The target was the biotin carboxyl carrier protein of acetyl-CoA carboxylase, from Bacillota.

Target sequence: MGVTHEAPQPAKEGTLVLSPTVGVFYSAPSPDARPFVEVGDQVKKGDTLCIIEAMKLMNEIPAELDGTVAEICVGNGQVVEFNQPLFRIV

Starting antibody Fv, numbered sequentially along each chain: VH: EVQLVESGGGLVQPGGSLRLSCAASGFTVSDYHIHWVRQAPGKGLEWVASIYSGWGTTYYADSVKGRFTISADTSKNTAYLQMNSLRAEDTAVYYCARNLTGDSSLYKVGFGYWGQGTLVTVSS VL: DIQMTQSPSSLSASVGDRVTITCRASQSIRDDLAWYQQKPGKAPKLLIYSATNLASGVPSRFSGSRSGTDFTLTISSLQPEDFATYYCQQSNYRSMTFTFGQGTKVEIK

Structure prediction before any mutation:
């Protein structure tokens, strides 16, 4: 049996929500609005978690599964890259 | 003093079009969500559409998707509802409304300010 | 898609009565609920924001409460000006939908 070289495993349990594109992360539907989610919130598949602004379009990012928001990995107004972790859902 | 004034209602035939206006004063339209809410005669309130014109984001009730378009003109401080392919069930008083103001540490949920409404009648 | 079930659809009451109106959300909406009063021929008026907070200028006889997905509007001592129709409304910022209950008409007995 050969040794496998795998990418580092996540240190924490759950599923990561990754950015589908390069863009700007927004945590709320407007600057003065309540954030879509906070750590500890329960979410259902299809719930909007954030907006990524890319190419002047505001793209809503939905939850892909039910769970609890364990971590918010980026800050409001942060530039994010393709496949950058945004949330951890457990 | 925050004010919202709707206009543009009237009588229109089925399949026709109408554009409603919501003229805002006392605040900048692009800083807030603006909502359209309708009420058919003798019926309850029904949310129709919302816009945050600061980002150009729009949202619609399923009953009006593809037929109605919400927009805003920041230079006129006015929101609009373009209603196409009108049906008899679109007959209602149409209100525009604005959300309450929150700050960074306190969020408020509710439509704090309402216009007087404008009547749209869709009839042959 | 969140449904709001408001009850009762109507009630008759006398001045001085304690009146209770309820709304149930089909799923969790946290405290993202408002209550409105509407009189014939008038726009709705906000009474309660964020489930429990009294809006500016609203008499203290009005109060809102939440237990899970059950929300209650209470009028502690009904006054003549309180005969109106009342609506709950959820504001779901995750789906950006703003669903109203069907309304409760409060009539004089």
């Amino acid at each position: 049996m050969g040794v496998t070289h795998e990418a580092p495993q996540p240190a924490k349990e759950g599923t990561l929500v990754l950015s589908p594109t390069v863009g700007v992360f927004y945590s709320a539907p407007s600057p003065d609005a309540r954030p879509f989610v906070e750590v500890g919130d329960q979410v259902k598949k299809g719930d909007t978690l954030c907006i990524i602004e890319a190419m002047k379009l505001m793209n809503e990012i939905p939850a892909e599964l039910d769970g609890t928001v364990a971590e918010i990995c980026v800050g409001n107004g942060q530039v994010v890259e393709f496949n950058q972790p945004l949330f951890r859902i457990v | 003093e925050v004010q919202l004034v709707e206009s543009g209602g009237g009588l229109v035939q089925p399949g026709g079009s109408l554009r409603l206006s919501c003229a805002a004063s006392g605040f900048t339209v692009s800083d807030y969500h603006i909502h359209w809410v309708r009420q058919a005669p003798g019926k309850g309130l029904e949310w129709v559409a919302s816009i945050y014109s600061g980002w150009g984001t729009t949202y619609y009730a399923d009953s009006v998707k593809g037929r109605f378009t919400i927009s805003a003109d920041t230079s006129k401080n006015t929101a609009y509802l373009q209603m196409n392919s009108l049906r008899a069930e679109d007959t209602a008083v149409y209100y525009c409304a604005r959300n309450l103001t929150g700050d960074s540490s306190l969020y408020k949920v509710g439509f704090g300010y309402w216009g007087q409404g404008t009547l749209v009648t869709v009839s042959s | 898609d969140i449904q709001m079930t408001q009850s009762p659809s109507s009630l008759s009451a006398s001045v001085g009565d304690r009146v209770t109106i309820t709304c149930r959300a089909s799923q969790s909406i946290r405290d993202d609920l408002a209550w409105y009063q509407q009189k014939p021929g008038k726009a709705p008026k906000l009474l309660i924001y964020s489930a429990t907070n009294l809006a500016s200028g609203v008499p203290s006889r009005f109060s809102g409460s939440r237990s899970g997905t059950d929300f209650t509007l209470t009028i502690s001592s009904l006054q003549p000006e309180d005969f109106a129709t009342y609506y709950c409304q959820q504001s779901n910022y995750r789906s950006m939908t703003f669903t109203f209950g069907q309304g409760t008409k409060v009539e004089i007995k």

All the structures and binding effects described here were computed rather than measured.

## Round 1

Heavy Trp55Phe/light Arg94Gln was predicted to weaken binding. The smaller heavy-chain ring still lay against target Tyr26, Pro29, Ile51 and Met58, but no longer reached Ser30 or Pro31. Light Gln94 kept hydrogen bonds to the target backbone at Gln42 and Thr48, while losing the one to Phe36 and the salt bridge with Asp41. Either substitution could have been responsible, and the starting design remained the running best.

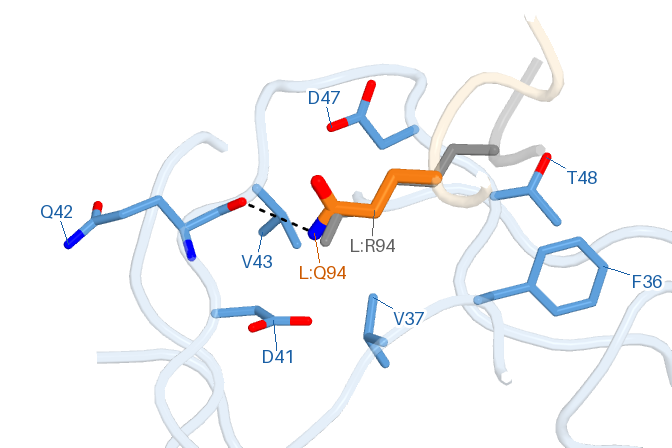
Light Arg94Gln near target Phe36, Asp41 and Gln42, with the old side chain in gray, the new one in orange and target residues in blue. Here and below, any dashes link polar atoms that lie close in one sampled model; the text counts only contacts that most of the models share.

## Round 2

With heavy Tyr107Met/light Arg94Thr, predicted affinity was lower. The complex could not be modelled reliably, so only the old contacts offered clues. Heavy Tyr107 had rested along the target loop from Asp32 to Pro35, and light Arg94 had paired with target Asp41. A short, neutral threonine probably could not replace that reach and charge.

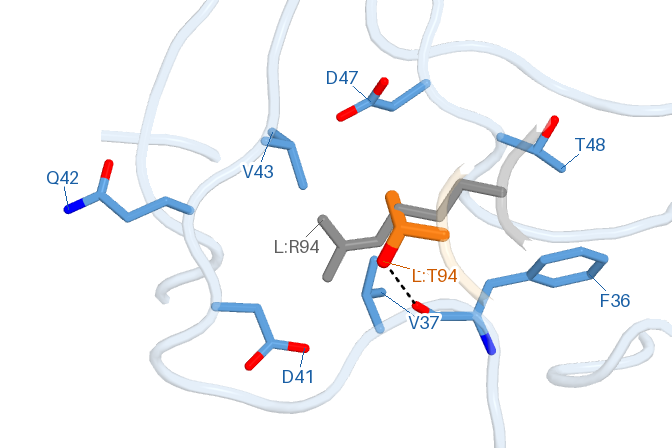
Light Arg94Thr beside target Val37, Asp41 and Asp47.

## Round 3

Light Tyr93Phe/Arg94Leu was expected to hurt binding badly. No dependable placement emerged. Phenylalanine removed only the hydroxyl from a ring that had touched target Pro29, whereas leucine removed the whole charged, hydrogen-bonding end of arginine. That made leucine the likelier cause, although the pair could not establish it.

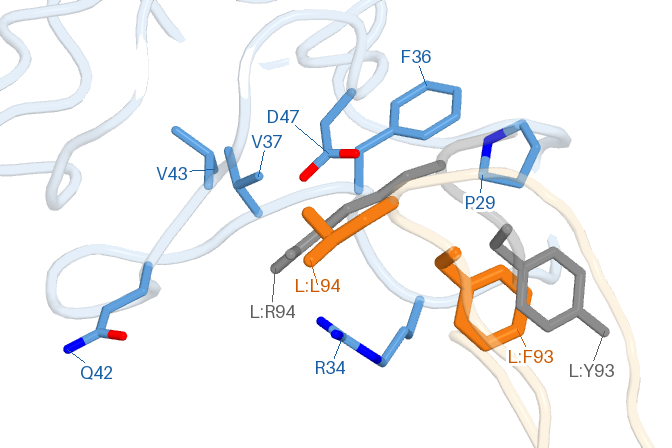
Light Tyr93Phe/Arg94Leu with target Pro29, Phe36 and Asp47.

## Round 4

Heavy Tyr59Lys/Tyr107Asp was predicted to strengthen binding and became the running best. Heavy Tyr59 had leaned on target Glu60 and hydrogen-bonded to it; lysine met the same carboxylate with a salt bridge. Heavy Asp107 gave up the tyrosine's packing along target Asp32 to Pro35, while heavy His33 gained a hydrogen bond to target Ser30. The new polar contacts may have outweighed the lost packing, but neither substitution was tested alone.

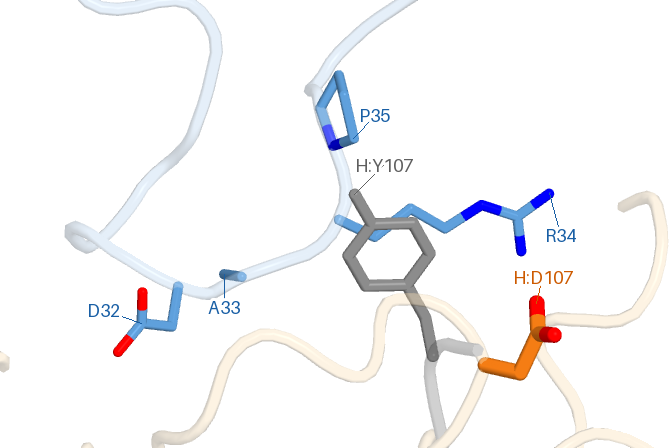
Heavy Tyr107Asp by the target loop from Asp32 to Pro35.

## Round 5

Adding heavy Val109Thr/light Asn92Leu made predicted affinity much higher, and both were carried forward. Neither position held a stable contact with the target before or after. Elsewhere, light Gln27 settled against target Lys44, light Arg30 hydrogen-bonded to the backbone of target Phe36, and light Arg94 added packing against target Asp41. Salt bridges from heavy Lys59 to target Glu60 and from light Arg30 to target Glu38 disappeared. The substitutions may have adjusted the shape of their loops, CDR-H3 and CDR-L3, but the contacts did not readily explain so large a gain.

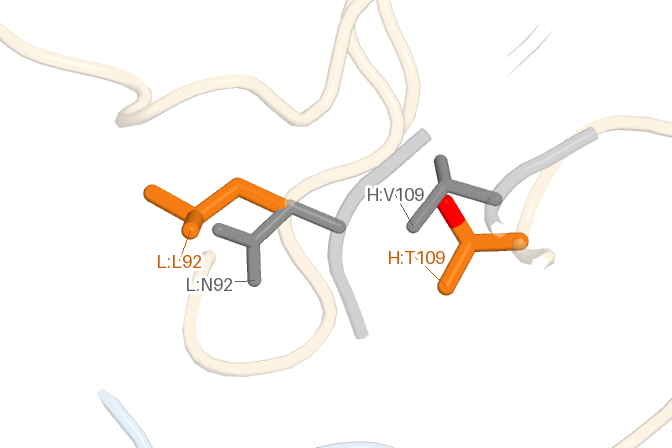
Heavy Val109Thr/light Asn92Leu, with no target residue near enough to draw.

## Round 6

Heavy Gly102Lys/light Arg94Lys was predicted to weaken binding sharply relative to the new running best. Light Lys94 kept the positive charge, yet lost the salt bridges to target Asp41 and Asp47 and the hydrogen bond to the Phe36 backbone. Arginine's broad, flat guanidinium group can serve several acceptors at once, which suggested that geometry mattered here as well as charge. Heavy Lys102 found no lasting partner where glycine had grazed target Asp32, and may have added to the cost.

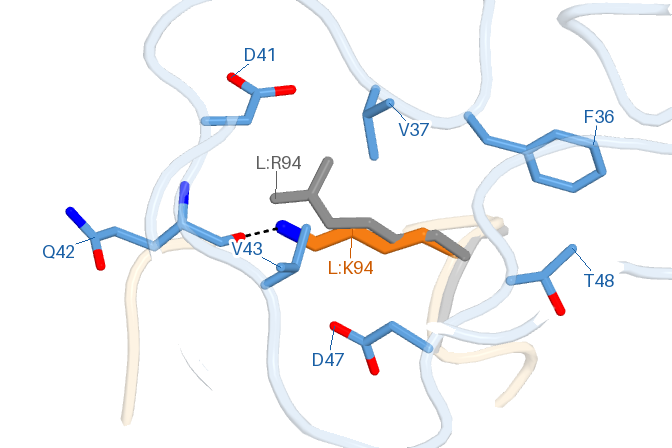
Light Arg94Lys among target Phe36, Asp41 and Asp47.

## Round 7

Predicted affinity was far lower with heavy Trp55Leu/light Asp32Ser. The binding arrangement was too uncertain to read. In the running best, heavy Trp55 spread across target Tyr26, Pro29 to Pro31, Ile51 and Met58, while light Asp32 formed a salt bridge with target Arg34. Giving up both a broad ring and a complementary charge plausibly loosened the fit in separate places.

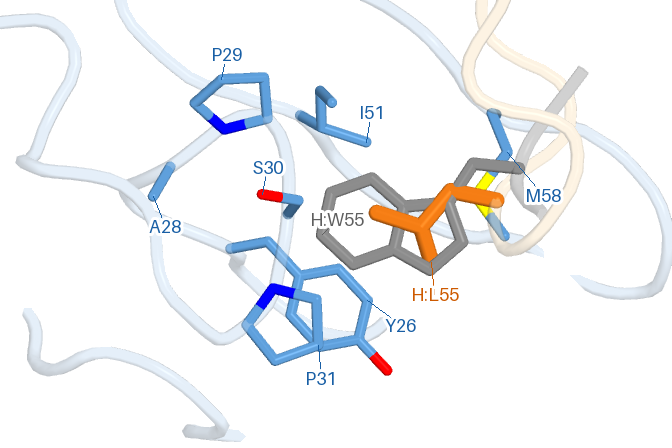
Heavy Trp55Leu with target Tyr26, Pro29, Ile51 and Met58.

## Round 8

Heavy Asp103Thr/light Arg94Tyr was expected to hurt binding greatly, and it yielded no trustworthy model of the complex. Heavy Asp103 had only brushed target Asp32, whereas light Arg94 had bridged target Asp41 and Asp47. Suspicion therefore fell mainly on the tyrosine, whose rigid, neutral ring could not supply those charge pairs.

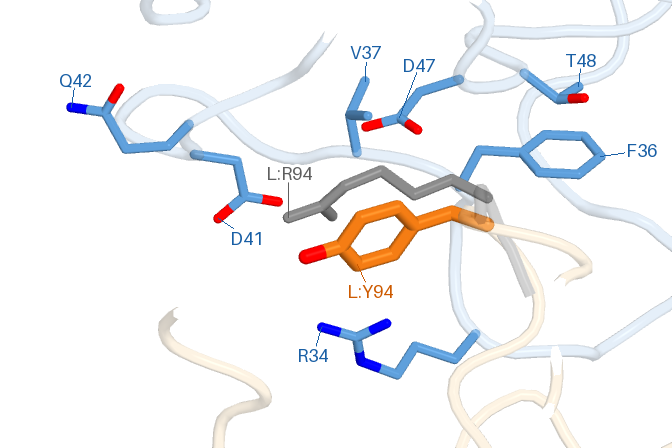
Light Arg94Tyr near target Phe36, Asp41 and Asp47.

## Round 9

Light Tyr93Val/Arg94Tyr lowered predicted affinity by a wide margin. Again the antibody could not be placed with confidence. Valine shortened a side chain that had reached target Pro29, and tyrosine displaced the arginine from its acidic partners. Similar results with different accompanying substitutions strengthened the inference that tyrosine was a poor match for light position 94.

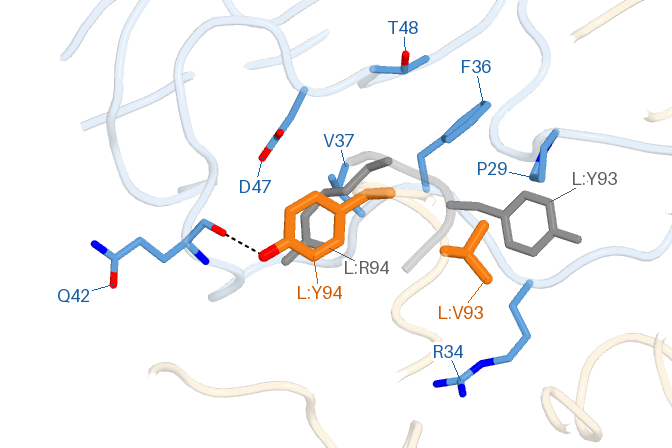
Light Tyr93Val/Arg94Tyr alongside target Pro29, Phe36 and Asp47.

## Round 10

Heavy His33Thr/Trp55Phe was predicted to weaken binding substantially. Heavy His33 had touched target Pro29 and hydrogen-bonded to Ser30, and threonine did neither. Heavy Phe55 retained target Tyr26, Pro29 and Met58 but let go of Ser30, Pro31 and Ile51. Both smaller side chains withdrew from the same target loop, and a new contact between light Tyr93 and target Ala33 apparently did not compensate.

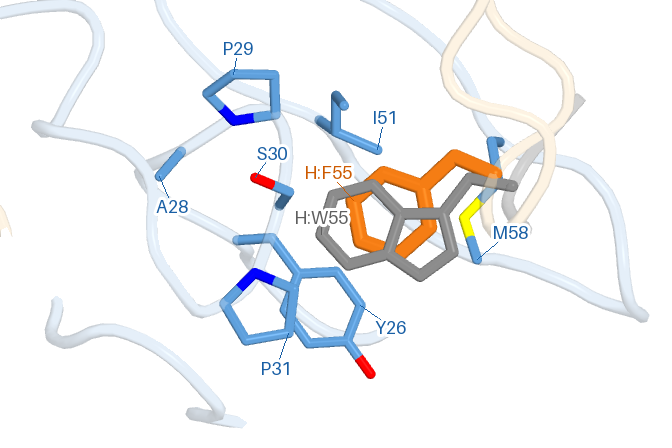
Heavy Trp55Phe beside target Tyr26, Pro29 to Pro31, Ile51 and Met58.

## Round 11

Heavy Gly102Tyr/Asp107Tyr was expected to help binding, and this design became the running best. Heavy Tyr102 packed against target Asp32, which glycine had scarcely reached. Heavy Asp107 had by now come to rest on target Arg34, and restoring the original tyrosine extended that contact to Ala33 and Pro35. Fuller aromatic coverage of the loop was a reasonable explanation, though the share of each ring remained unknown. The result also cautioned against crediting the aspartate for round 4.

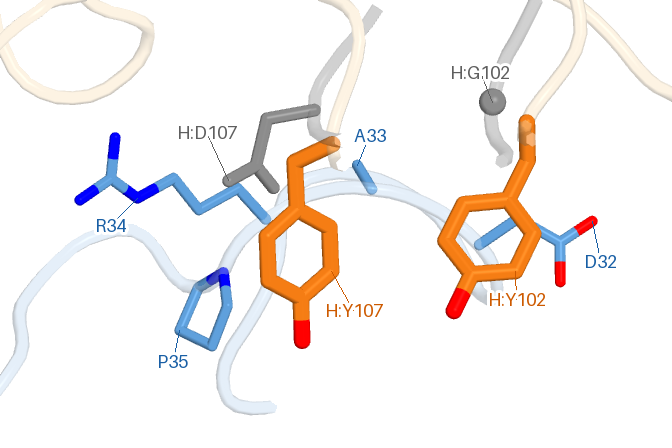
Heavy Gly102Tyr/Asp107Tyr with target Asp32, Ala33, Arg34 and Pro35.

## Round 12

For heavy His33Trp/light Asp32Ser, predicted affinity was much lower than that of the running best. Heavy Trp33 kept contact with target Pro29 and the hydrogen bond to Ser30, but no longer packed against that serine. Light Ser32 offered target Arg34 a hydrogen bond in place of a salt bridge. Nearby, light Arg30 lost its hydrogen bonds to the target backbone at Pro35 and Phe36 and paired with Glu38. Removing the negative charge may have unsettled this network, although the bulkier heavy-chain ring could also have contributed.

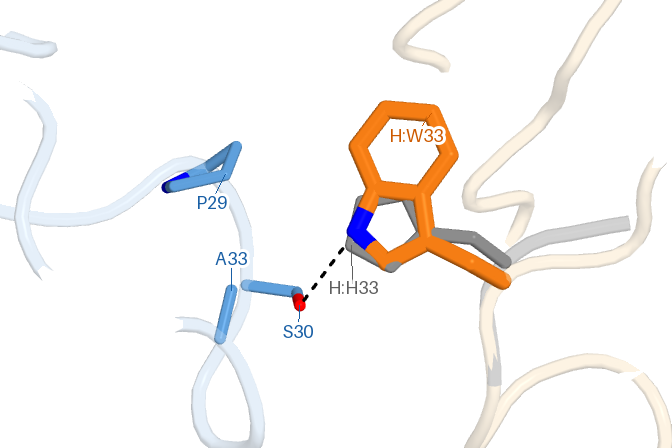
Heavy His33Trp near target Pro29, Ser30 and Ala33.

## Round 13

Light Arg30Asn/Asp32Pro was predicted to weaken binding severely, with no reliable bound structure to inspect. The original residues had formed complementary charge pairs, light Arg30 with target Asp41 and light Asp32 with target Arg34. Both replacements were neutral, and proline, which restricts the backbone, might also have distorted CDR-L1.

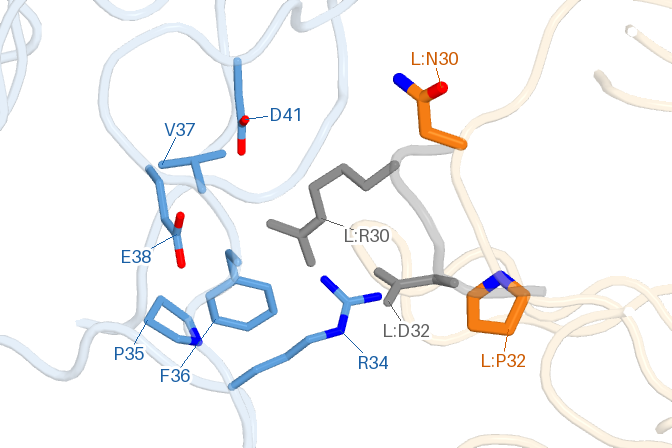
Light Arg30Asn/Asp32Pro by target Arg34, Phe36 and Asp41.

## Round 14

Heavy Tyr52Phe/light Arg30Tyr was expected to hurt binding a great deal. Heavy Phe52 preserved the packing against target Ser30 and Pro31. Light Tyr30 removed a positive charge from beside target Arg34, but traded the Asp41 salt bridge for a hydrogen bond and lost the bonds to the Pro35 and Phe36 backbone. Light Asp31 also lost its salbridge-forming contact with target Arg34. The arginine's interactions thus seemed worth more than any relief from repulsion.

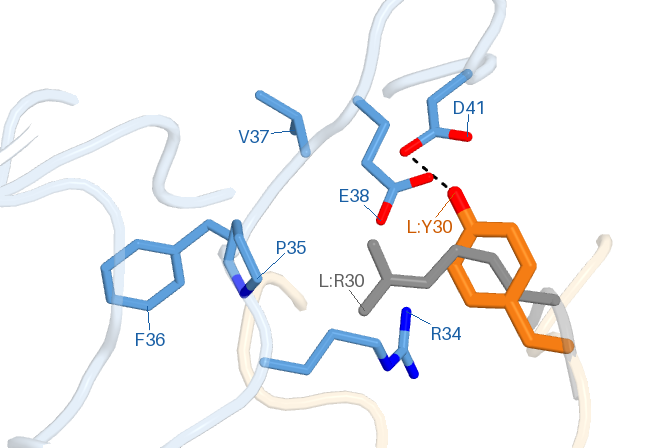
Light Arg30Tyr with target Arg34, Pro35, Phe36 and Asp41.

## Round 15

Heavy Trp55Leu/light Gln27Asp left predicted affinity far lower. Light Asp27 gained a salt bridge with target Lys44, but heavy Leu55 kept only target Met58 from the broad patch that tryptophan had covered. Heavy His33 also lost its hold on target Ser30. The new charge pair apparently could not repay the lost packing, in keeping with the other rounds that shrank heavy position 55.

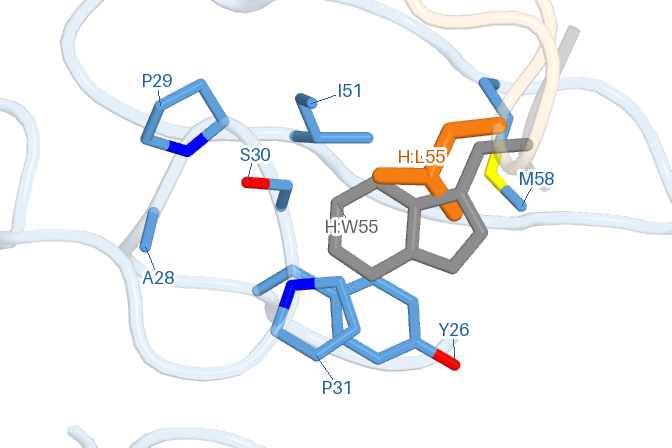
Heavy Trp55Leu near target Tyr26, Pro29, Ser30 and Met58.

## Round 16

Light Asp32Gly/Tyr93Arg was predicted to weaken binding greatly. Glycine gave up the salt bridge to target Arg34. Light Arg93 lost the tyrosine's contacts with target Pro29 and Phe36, instead pairing with Glu38 and hydrogen-bonding to the Pro35 backbone. It also brought positive charge close to target Arg34 just as a balancing negative charge was removed, and light Arg30 shifted away from that residue. The altered charge balance probably outweighed the new bonds.

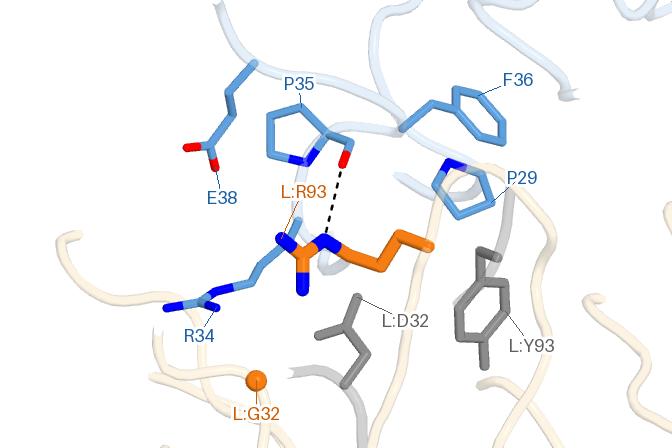
Light Asp32Gly/Tyr93Arg around target Pro29, Arg34 and Glu38.

## Round 17

With heavy His33Gln/light Tyr93Met, predicted affinity was lower. Heavy Gln33 preserved the hydrogen bond to target Ser30 but not the packing against Pro29 and Ser30, while light Met93 still touched target Pro29 and Phe36. Keeping much of the chemistry may have limited the damage, though flexible chains perhaps fitted less snugly than the rings they replaced.

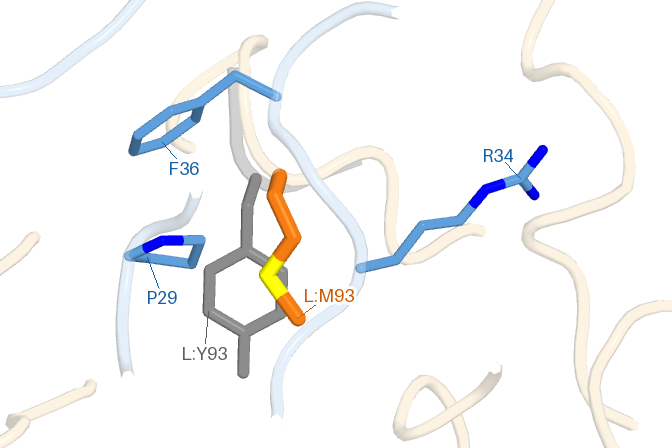
Light Tyr93Met beside target Pro29, Arg34 and Phe36.

## Round 18

Heavy Tyr52Ser/Tyr107Ala was expected to hurt binding severely. The modelled complex was too uncertain to assign new contacts. Heavy Tyr52 had covered target Ser30 and Pro31, and heavy Tyr107 had covered target Ala33 to Pro35, so trimming both rings likely left much of that loop unsupported.

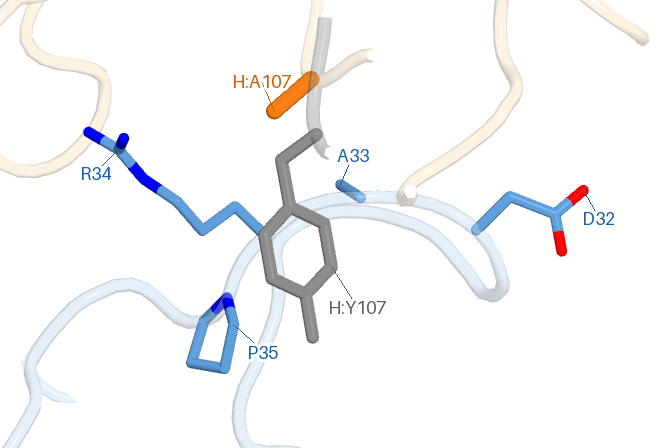
Heavy Tyr107Ala along target Asp32 to Pro35.

## The design and its interface

The best design overall came from round 11, with predicted affinity much higher than at the start and a confidently modelled interface. It carried heavy Tyr59Lys/Gly102Tyr/Val109Thr and light Asn92Leu, with heavy position 107 back at tyrosine.

Final sequence: VH: EVQLVESGGGLVQPGGSLRLSCAASGFTVSDYHIHWVRQAPGKGLEWVASIYSGWGTTKYADSVKGRFTISADTSKNTAYLQMNSLRAEDTAVYYCARNLTYDSSLYKTGFGYWGQGTLVTVSS VL: DIQMTQSPSSLSASVGDRVTITCRASQSIRDDLAWYQQKPGKAPKLLIYSATNLASGVPSRFSGSRSGTDFTLTISSLQPEDFATYYCQQSLYRSMTFTFGQGTKVEIK

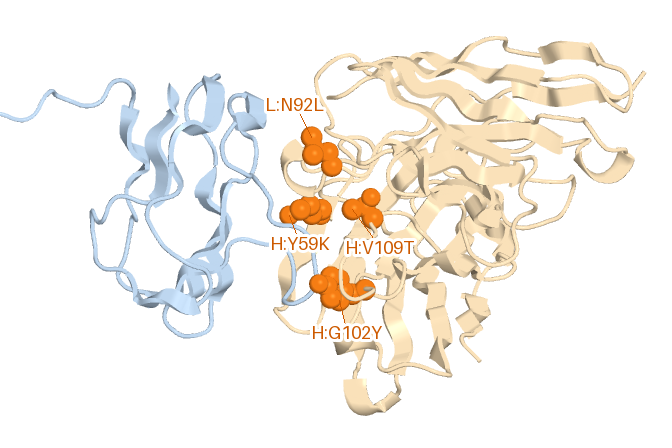
The whole final complex, with the target in pale blue, the binder in pale orange and side chains that differ from the start as orange spheres.

Because substitutions came in pairs, the preferences at single positions remained inferences. On the heavy chain, the predictions favored rings along the target loop from Pro29 to Pro35. Heavy Trp55 spanned the beginning of that loop and target Tyr26, Ile51 and Met58. Heavy His33 combined packing with a hydrogen bond to target Ser30, and heavy Tyr52, Tyr102 and Tyr107 extended the coverage. Heavy Lys59 paired with target Glu60 in the final model, although that bridge had come and gone.

On the light chain, the predictions favored precisely placed charges. Light Arg94 engaged target Asp41, Asp47 and nearby backbone, and light Arg30 reached target Asp41 and the backbone of Pro35 and Phe36. Light Asp31 and Asp32 balanced target Arg34, while light Tyr93 lay against target Pro29 and Phe36. Heavy Thr109 and light Leu92 were favored together despite making no steady contact with the target.

The predictions argued against shrinking heavy Trp55, replacing heavy His33 or light Tyr93, neutralizing light Asp32, or exchanging light Arg30 or Arg94, even for lysine in the latter case. They favored keeping the aromatic packing and charge network intact and building around them, since a new salt bridge did not rescue designs that disrupted either.